User: Which surface of the target, a bacterial DUF5615 domain-containing protein, does this antibody Fv cover?

Target: MDKVKIYTDEDLAIAISRALRLRGFKAYTTIEQGRSNSSDEEQIEYATSIGAVLLTHNVQDFPRIHYEFMRRGEHHCGIIIAKQVSVGEIVRSFLHLASTLSAEDMEDRLEYLSNW

Starting Fv: VH: EVQLQESGPSLVKPSQTLSLTCSVTGDSITIGYWNWIRKFPGNKLEYMGYIMSSGFTLYNPSLESRISITRDTSKNQYYLQLNSVTTEDTATYFCARARRLSSIDYWGQGTTLTVSS VL: QAVVTQESALTTSPGETVTLTCRSSTGAITESQYVNWVQEKPDHLFTGLIGGTNKRIPGVPARFSGSLIGDKAALTITGAQTEDEAIYFCALWYNGAWVFGGGTKLTVL

Modelled complex:
């Protein structure tokens, strides 16, 4: 079972990706990949191209984009919506999710960290 | 060990709303995809939609104006509501589970619902 | 609109290998359509066999396998048994919904 790989949008604190890396996850950030000017749709397409789940605070646009992808028969490696809560809270909820869901389980899946 | 059981009325009049319940044992509806599928007379299957663990729903476009799928996690149940039914909605209704979108694995026994005056 | 087409009926014998096929009106079937194969036995007893094109559902006998062959999806039963007499449906994920074929009635004599 392959662990999820993470791509964060530019609004997530860098401390999140650092904490996940310390826990053995592959994590990439929009800034490190030089993609700060990409549209939301370009961001999910990029995350998918590297086999990564998109982690984002964008609670409005990415659920709509997910719906449009499913409707158009397009695919992604997963989207995780996180509220703007503490770094520790986000990391704890992500670790719970990742202990339950593999990378394969996340394919075409929209999850909210508040449920974990 | 996972079991799904449909329940609800067997007869509904045209223009009314049908309402069905899926009761799940051996698994938690807080994880996975929880589907509704129906089988018409003549062996034609139609996918209706799902509700997933997050509460997100996706509906077959052909039904989108009439369908609602909801859940009650405390009862480990999810529900189908279909508005403005006609005799063409007469079918056997199934609930079904998938852990991943890509694989529907467990099906309920089905419940036959007739729409008739 | 996608139309999914299957053989209406096939007959085989115990011990034989039989292949059921599934074709889409929209073109070659791809792995991104997540082909499912589902078995229906009398009294609406539905059992998932294959998901994700070729991934056997846990508990399904090893004689069942799924694949893509040319433009079609295929369910192969290697060494058919009398209890395999059933109706078999394929389904494709297309534009936000599963689209089912009309089903193949497999008779095992």
């Amino acid at each position: 079972m392959d662990k999820v790989k993470i791509y964060t949008d530019e609004d997530l604190a860098i401390a999140i990706s650092r904490a996940l890396r310390l826990r053995g996850f592959k994590a990439y950030t929009t800034i490190e990949q030089g993609r700060s000017n990409s549209s939301d749709e370009e961001q999910i397409e990029y995350a998918t191209s590297i086999g990564a789940v998109l982690l984002t605070h964008n609670v409005q646009d990415f659920p709509r984009i997910h719906y449009e992808f499913m409707r158009r028969g397009e695919h992604h490696c997963g989207i995780i919506i996180a509220k703007q809560v503490s770094v520790g809270e986000i990391v704890r909820s992500f670790l719970h999710l990742a202990s339950t869901l593999s990378a394969e389980d996340m394919e075409d899946r929209l999850e909210y960290l508040s449920n974990w | 060990e996972v079991q799904l059981q449909e329940s609800g009325p067997s007869l509904v009049k045209p223009s009314q709303t049908l309402s069905l319940t899926c009761s799940v044992t051996g698994d938690s509806i807080t994880i996975g995809y929880w589907n509704w599928i129906r089988k018409f007379p003549g062996n034609k299957l139609e996918y209706m939609g799902y509700i997933m663990s997050s509460g997100f729903t996706l509906y077959n476009p052909s039904l989108e104006s009439r369908i609602s799928i909801t859940r009650d996690t405390s009862k480990n149940q999810y529900y189908l509501q279909l508005n403005s039914v006609t005799t063409e909605d007469t079918a056997t209704y199934f609930c079904a589970r998938a852990r991943r979108l890509s694989s529907i694995d467990y099906w309920g026994q089905g419940t036959t619902l007739t729409v008739s005056s | 609109q996608a139309v999914v087409t299957q053989e209406s009926a096939l007959t085989t014998s115990p011990g034989e290998t039989v292949t059921l096929t599934c074709r889409s009106s929209t073109g070659a079937i791809t792995e991104s359509q997540y082909v499912n194969w589902v078995q229906e036995k009398p009294d609406h007893l539905f059992t998932g066999l294959i998901g994700g094109t070729n991934k056997r559902i846990p508990g399904v006998p090893a004689r069942f396998s799924g694949s893509l062959i040319g433009d079609k999806a295929a369910l192969t039963i290697t060494g058919a048994q009398t209890e395999d007499e059933a109706i078999y449906f394929c389904a494709l994920w297309y534009n936000g919904a599963w689209v089912f074929g009309g089903g193949t009635k497999l008779t095992v004599l």

Model: It covers the target's helical stretch from H66 to R71, the loop after it, and the region from T100 to W116, which includes an acidic patch and a strand beginning at R109. Numbering is sequential along each chain. All structures and binding effects here are computed, not measured.

User: VH M52, in CDR-H2, rests against target R109. Should M52->E be considered a downgrade?

Model: No, it is a predicted upgrade, and this candidate becomes the parent sequence. The glutamate hydrogen-bonds to target H66 and the L110 backbone, while VH S53 and S54 gain bonds to the same strand. A polar side chain probably suits this polar site better than methionine.

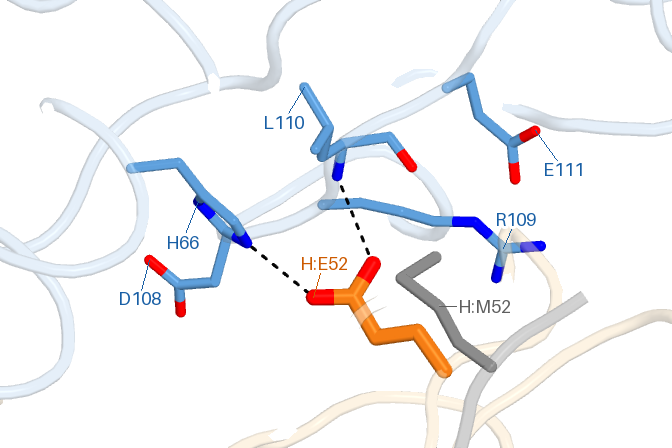
VH M52->E, with the old side chain gray, the new one orange, and target H66, R109 and L110 among the blue residues. The close-ups each come from a single predicted structure, whose polar contacts are dashed; the text counts only contacts that most of the models share.

User: VH T30, in CDR-H1, has no lasting target contact. True or false: T30->I strengthens binding.

Model: True, predicted binding improves, and the edit carries forward. The isoleucine lies against target W116, and the backbones of VH I30 and G32 bond to target R109. Covering the tryptophan with a nonpolar group may help settle the loop.

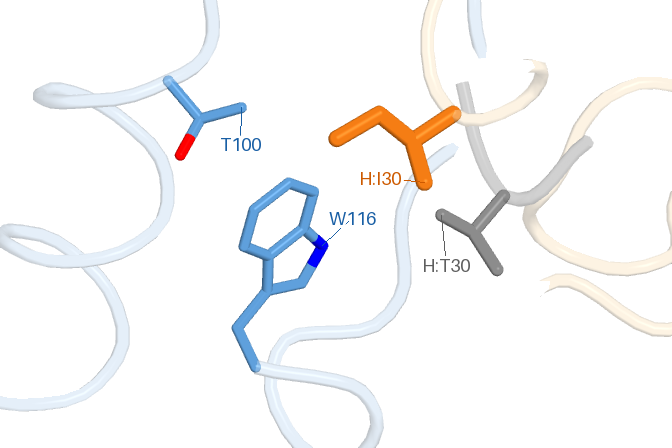
VH T30->I beside target T100 and W116.

User: VH F56, in CDR-H2, nestles against target H66, Y67 and L110. Is F56->H an upgrade over the parent sequence?

Model: No, it is a large predicted downgrade. Histidine bonds to target Y67 and touches Y112 but gives up H66 and L110, and the CDR-H1 backbone bonds to target R109 disappear. The smaller, more polar ring seems a poor filling for this patch.

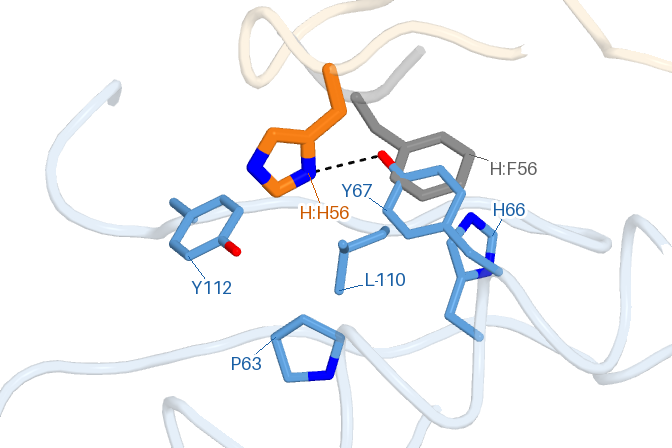
VH F56->H among target H66, Y67, L110 and Y112.

User: Nearby, VH L58 lies across target Y67, M70 and R71. How's binding affected by L58->S?

Model: Negatively, and by a wide margin in the prediction. Serine makes no stable contact, and the Fv shifts on the target. Leucine's nonpolar bulk probably braces CDR-H2 against the helix.

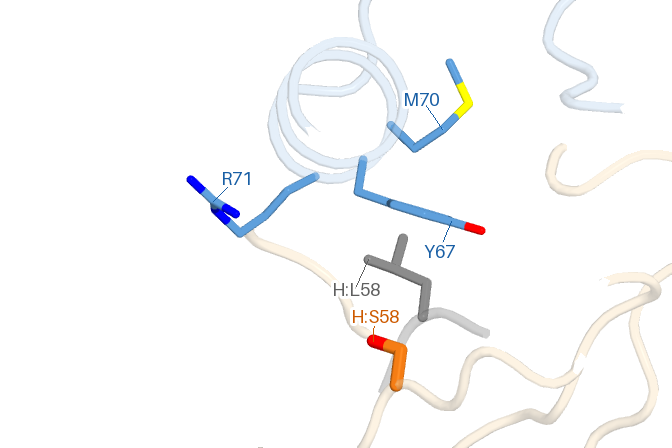
VH L58->S facing target Y67, M70 and R71.

User: VH L101, in CDR-H3, only grazes target M70. How does L101->I change affinity?

Model: It is expected to leave it unchanged, so leucine stays. Isoleucine meets target D108, while VH R99 loses its salt bridge to target D105. Rearranging a side chain of the same size apparently brings no net gain.

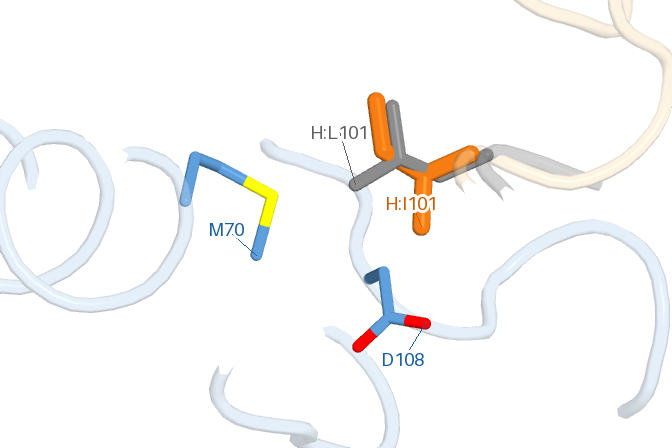
VH L101->I near target M70 and D108.

User: Back to VH F56 and its contacts with target H66, Y67 and L110. F56->T: keep or toss?

Model: Toss; modelled binding worsens sharply. Of those three, threonine reaches only Y67, and the Fv changes position. Together with the histidine result, this suggests that the site needs a large hydrophobic surface.

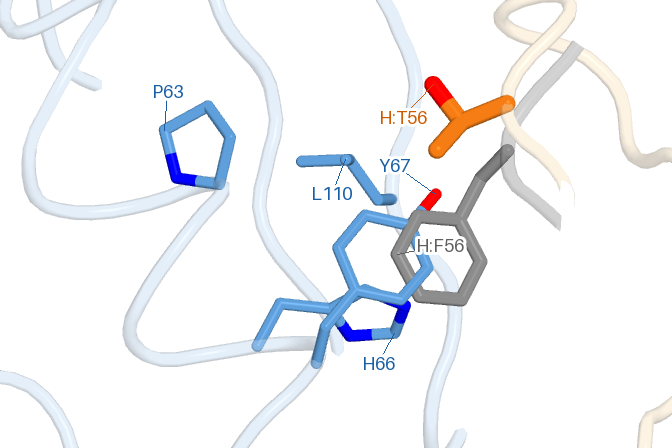
VH F56->T with target P63, H66, Y67 and L110.

User: VH L101 still just brushes target M70. Would L101->F count as a downgrade?

Model: No, it is computed to be an upgrade and joins the parent sequence. The ring settles onto target M70, and VL W93 gains a bond to the target R71 backbone, though VH L58 loses touch with target Y67. Phenylalanine probably spans a gap that leucine and isoleucine cannot fill.

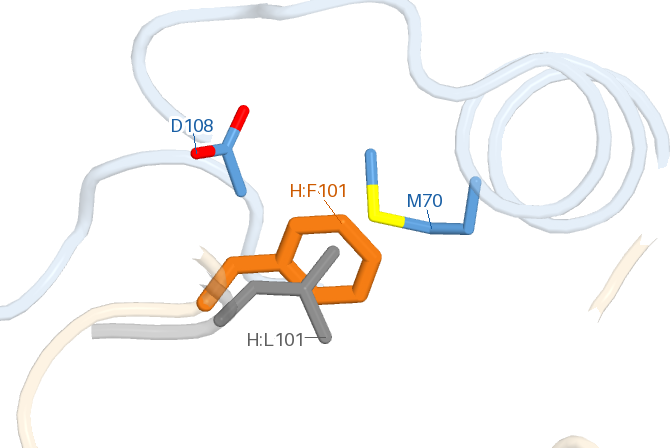
VH L101->F beside target M70 and D108.

User: VL G96, in CDR-L3, shares a backbone-to-backbone hydrogen bond with target R71. True or false: G96->V strengthens binding.

Model: False; predicted binding gets much weaker. The candidate has no reliable placement on the target, so its contacts cannot be read. Valine may crowd this close approach or disfavor a backbone shape that glycine adopts easily.

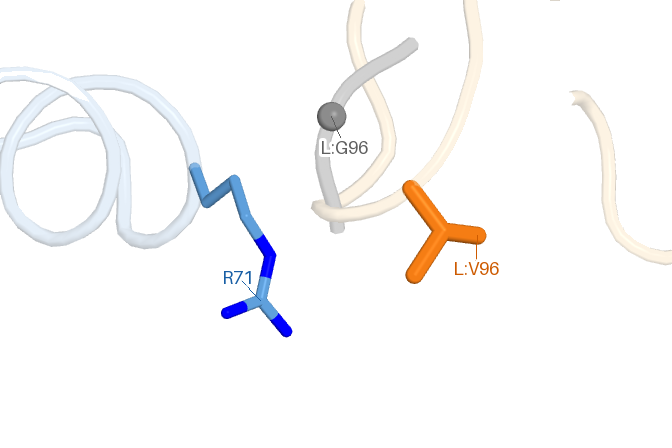
VL G96->V next to target R71.

User: Its neighbor VL N95 also hydrogen-bonds to target R71. Is N95->R an upgrade?

Model: No, the prediction is a sideways move, and asparagine stays. Arginine bonds to target R71 through its own backbone, which suggests that the asparagine side chain is not essential.

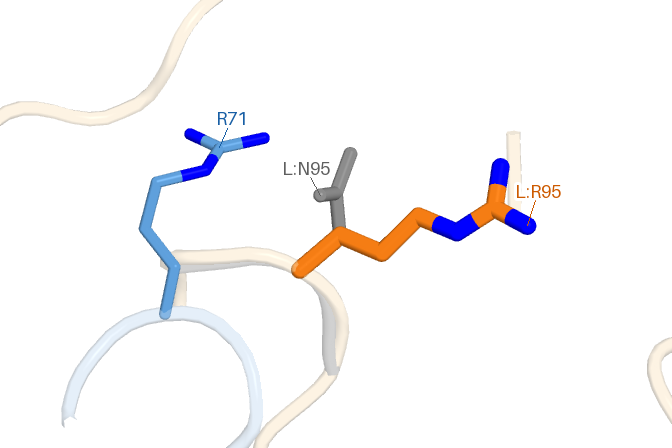
VL N95->R alongside target R71.

User: VL S32, in CDR-L1, makes only glancing contact with target G73. How's binding affected by S32->G?

Model: It isn't, really, as modelled, so serine remains. Glycine skims the same residue, and VH R100 loses its salt bridge to target D105. The serine side chain probably contributes little.

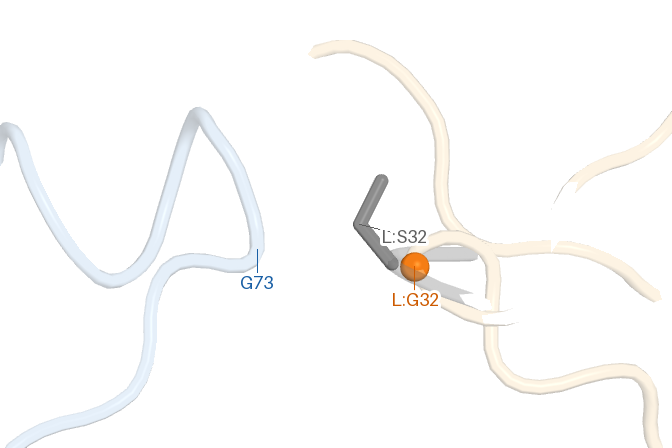
VL S32->G near target G73.

User: VL Y34 leans on target G73 and hydrogen-bonds to its backbone. How does Y34->H change affinity?

Model: Predicted affinity stays about the same, and the edit is not adopted. Histidine preserves both contacts, while VH R100 trades target D105 for E107 as a salt-bridge partner. Either ring seems adequate, since both can donate a hydrogen bond.

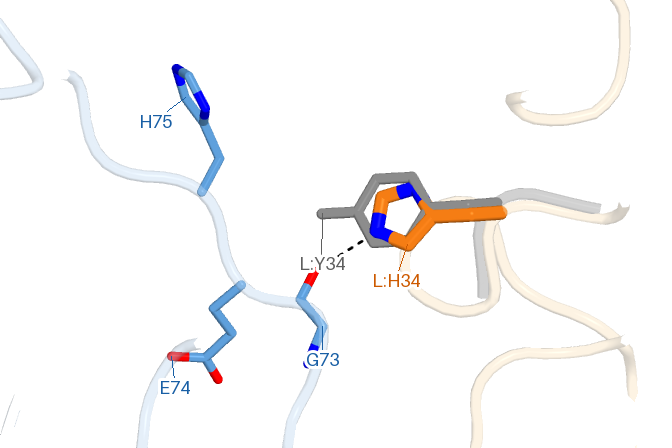
VL Y34->H by target G73, E74 and H75.

User: VH E52 touches target R109 and bonds to target H66 and the L110 backbone. E52->Q: keep or toss?

Model: Either, since computed binding is essentially unaffected; the parent sequence retains glutamate. Glutamine stays against target R109 but lacks both hydrogen bonds. Neither those bonds nor the charge therefore seems essential. Polarity may be the advantage over methionine, though the contacts do not settle this.

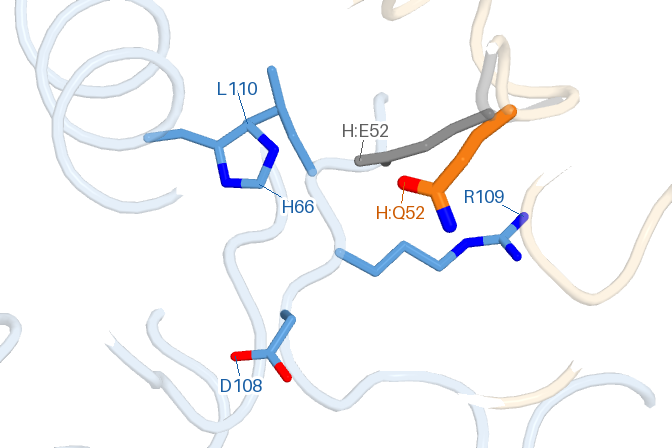
VH E52->Q among target H66, D108, R109 and L110.

User: VH R99, in CDR-H3, now hardly reaches target D105. Should R99->F be considered a downgrade?

Model: No, it is predicted to be a lateral move, and arginine stays. Phenylalanine finds no consistent partner, and there is probably little to lose from such a marginal contact.

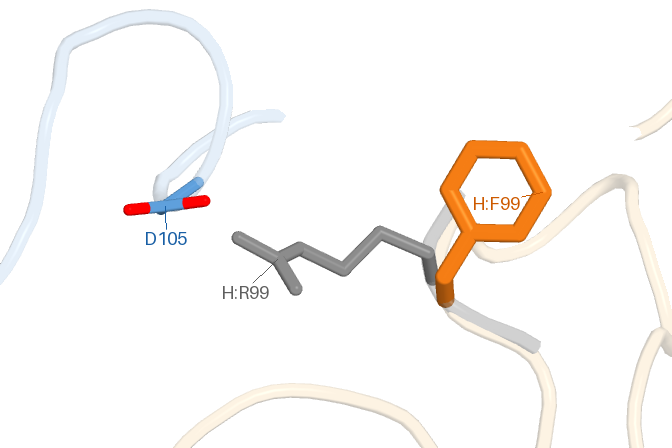
VH R99->F near target D105.

User: VH F101 sits on target M70. True or false: F101->P strengthens binding.

Model: False; binding is expected to be far weaker. No dependable bound arrangement emerges, so the reason is uncertain. Proline removes the ring contact and restricts the backbone, which could distort CDR-H3.

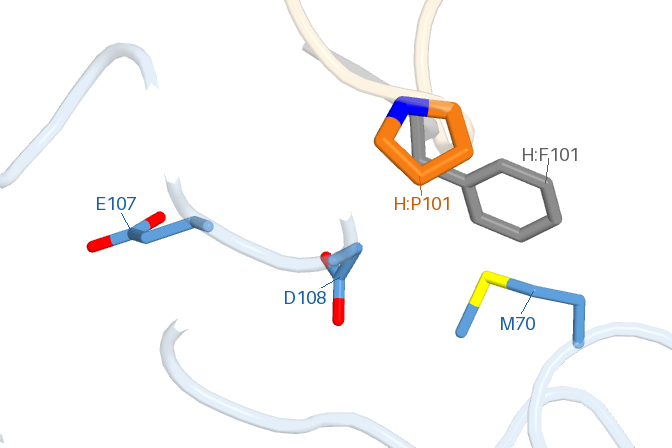
VH F101->P laid onto the parent sequence's pose, with target M70, E107 and D108.

User: VH Y33, in CDR-H1, touches target R109 and hydrogen-bonds to the backbone of target E107 and D108. Is Y33->F an upgrade?

Model: Yes, it is a predicted upgrade, and it is kept. Those bonds go with the hydroxyl, but the ring lies against target D108 and R109, and VH E52 gains a salt bridge to that arginine. Better seating of the ring may outweigh bonds that cost the hydroxyl its contact with water.

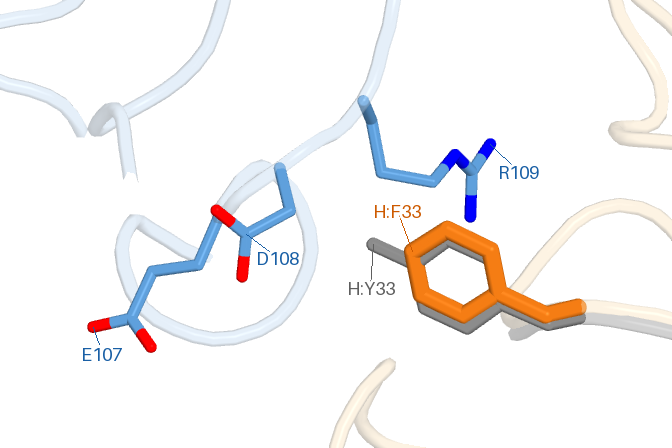
VH Y33->F beside target E107, D108 and R109.

User: Which candidate is best overall?

Model: The one with VH T30->I/Y33->F/M52->E/L101->F and an unchanged VL. It is predicted to bind far better than the starting Fv, with a confidently modelled interface.

Final Fv: VH: EVQLQESGPSLVKPSQTLSLTCSVTGDSIIIGFWNWIRKFPGNKLEYMGYIESSGFTLYNPSLESRISITRDTSKNQYYLQLNSVTTEDTATYFCARARRFSSIDYWGQGTTLTVSS VL: QAVVTQESALTTSPGETVTLTCRSSTGAITESQYVNWVQEKPDHLFTGLIGGTNKRIPGVPARFSGSLIGDKAALTITGAQTEDEAIYFCALWYNGAWVFGGGTKLTVL

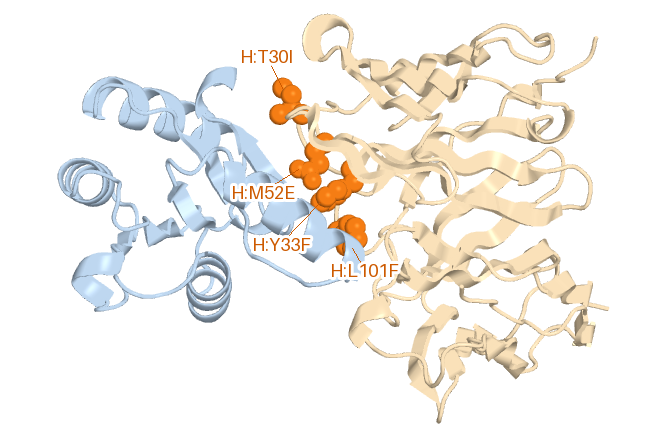
The whole final complex, with the target pale blue, the binder pale orange and the side chains that differ from the start as orange spheres.

User: What does this target want from a binder?

Model: The predictions favor large hydrophobic side chains against its helix: VH F56 on target H66, Y67 and neighboring L110, VH L58 on target M70 and R71, and VH F101 on target M70. Around target R109, they favor a ring without a hydroxyl at VH 33 and a polar residue, glutamate or glutamine, at VH 52. A nonpolar VH I30 extends the interface to target W116, and glycine at VL 96 suits the close backbone approach to target R71.

VH 99 and VL 32, 34 and 95 tolerate the replacements tried, without gain. The predictions argue against smaller, polar residues at VH 56 or 58, proline at VH 101, and a branched side chain such as valine at VL 96.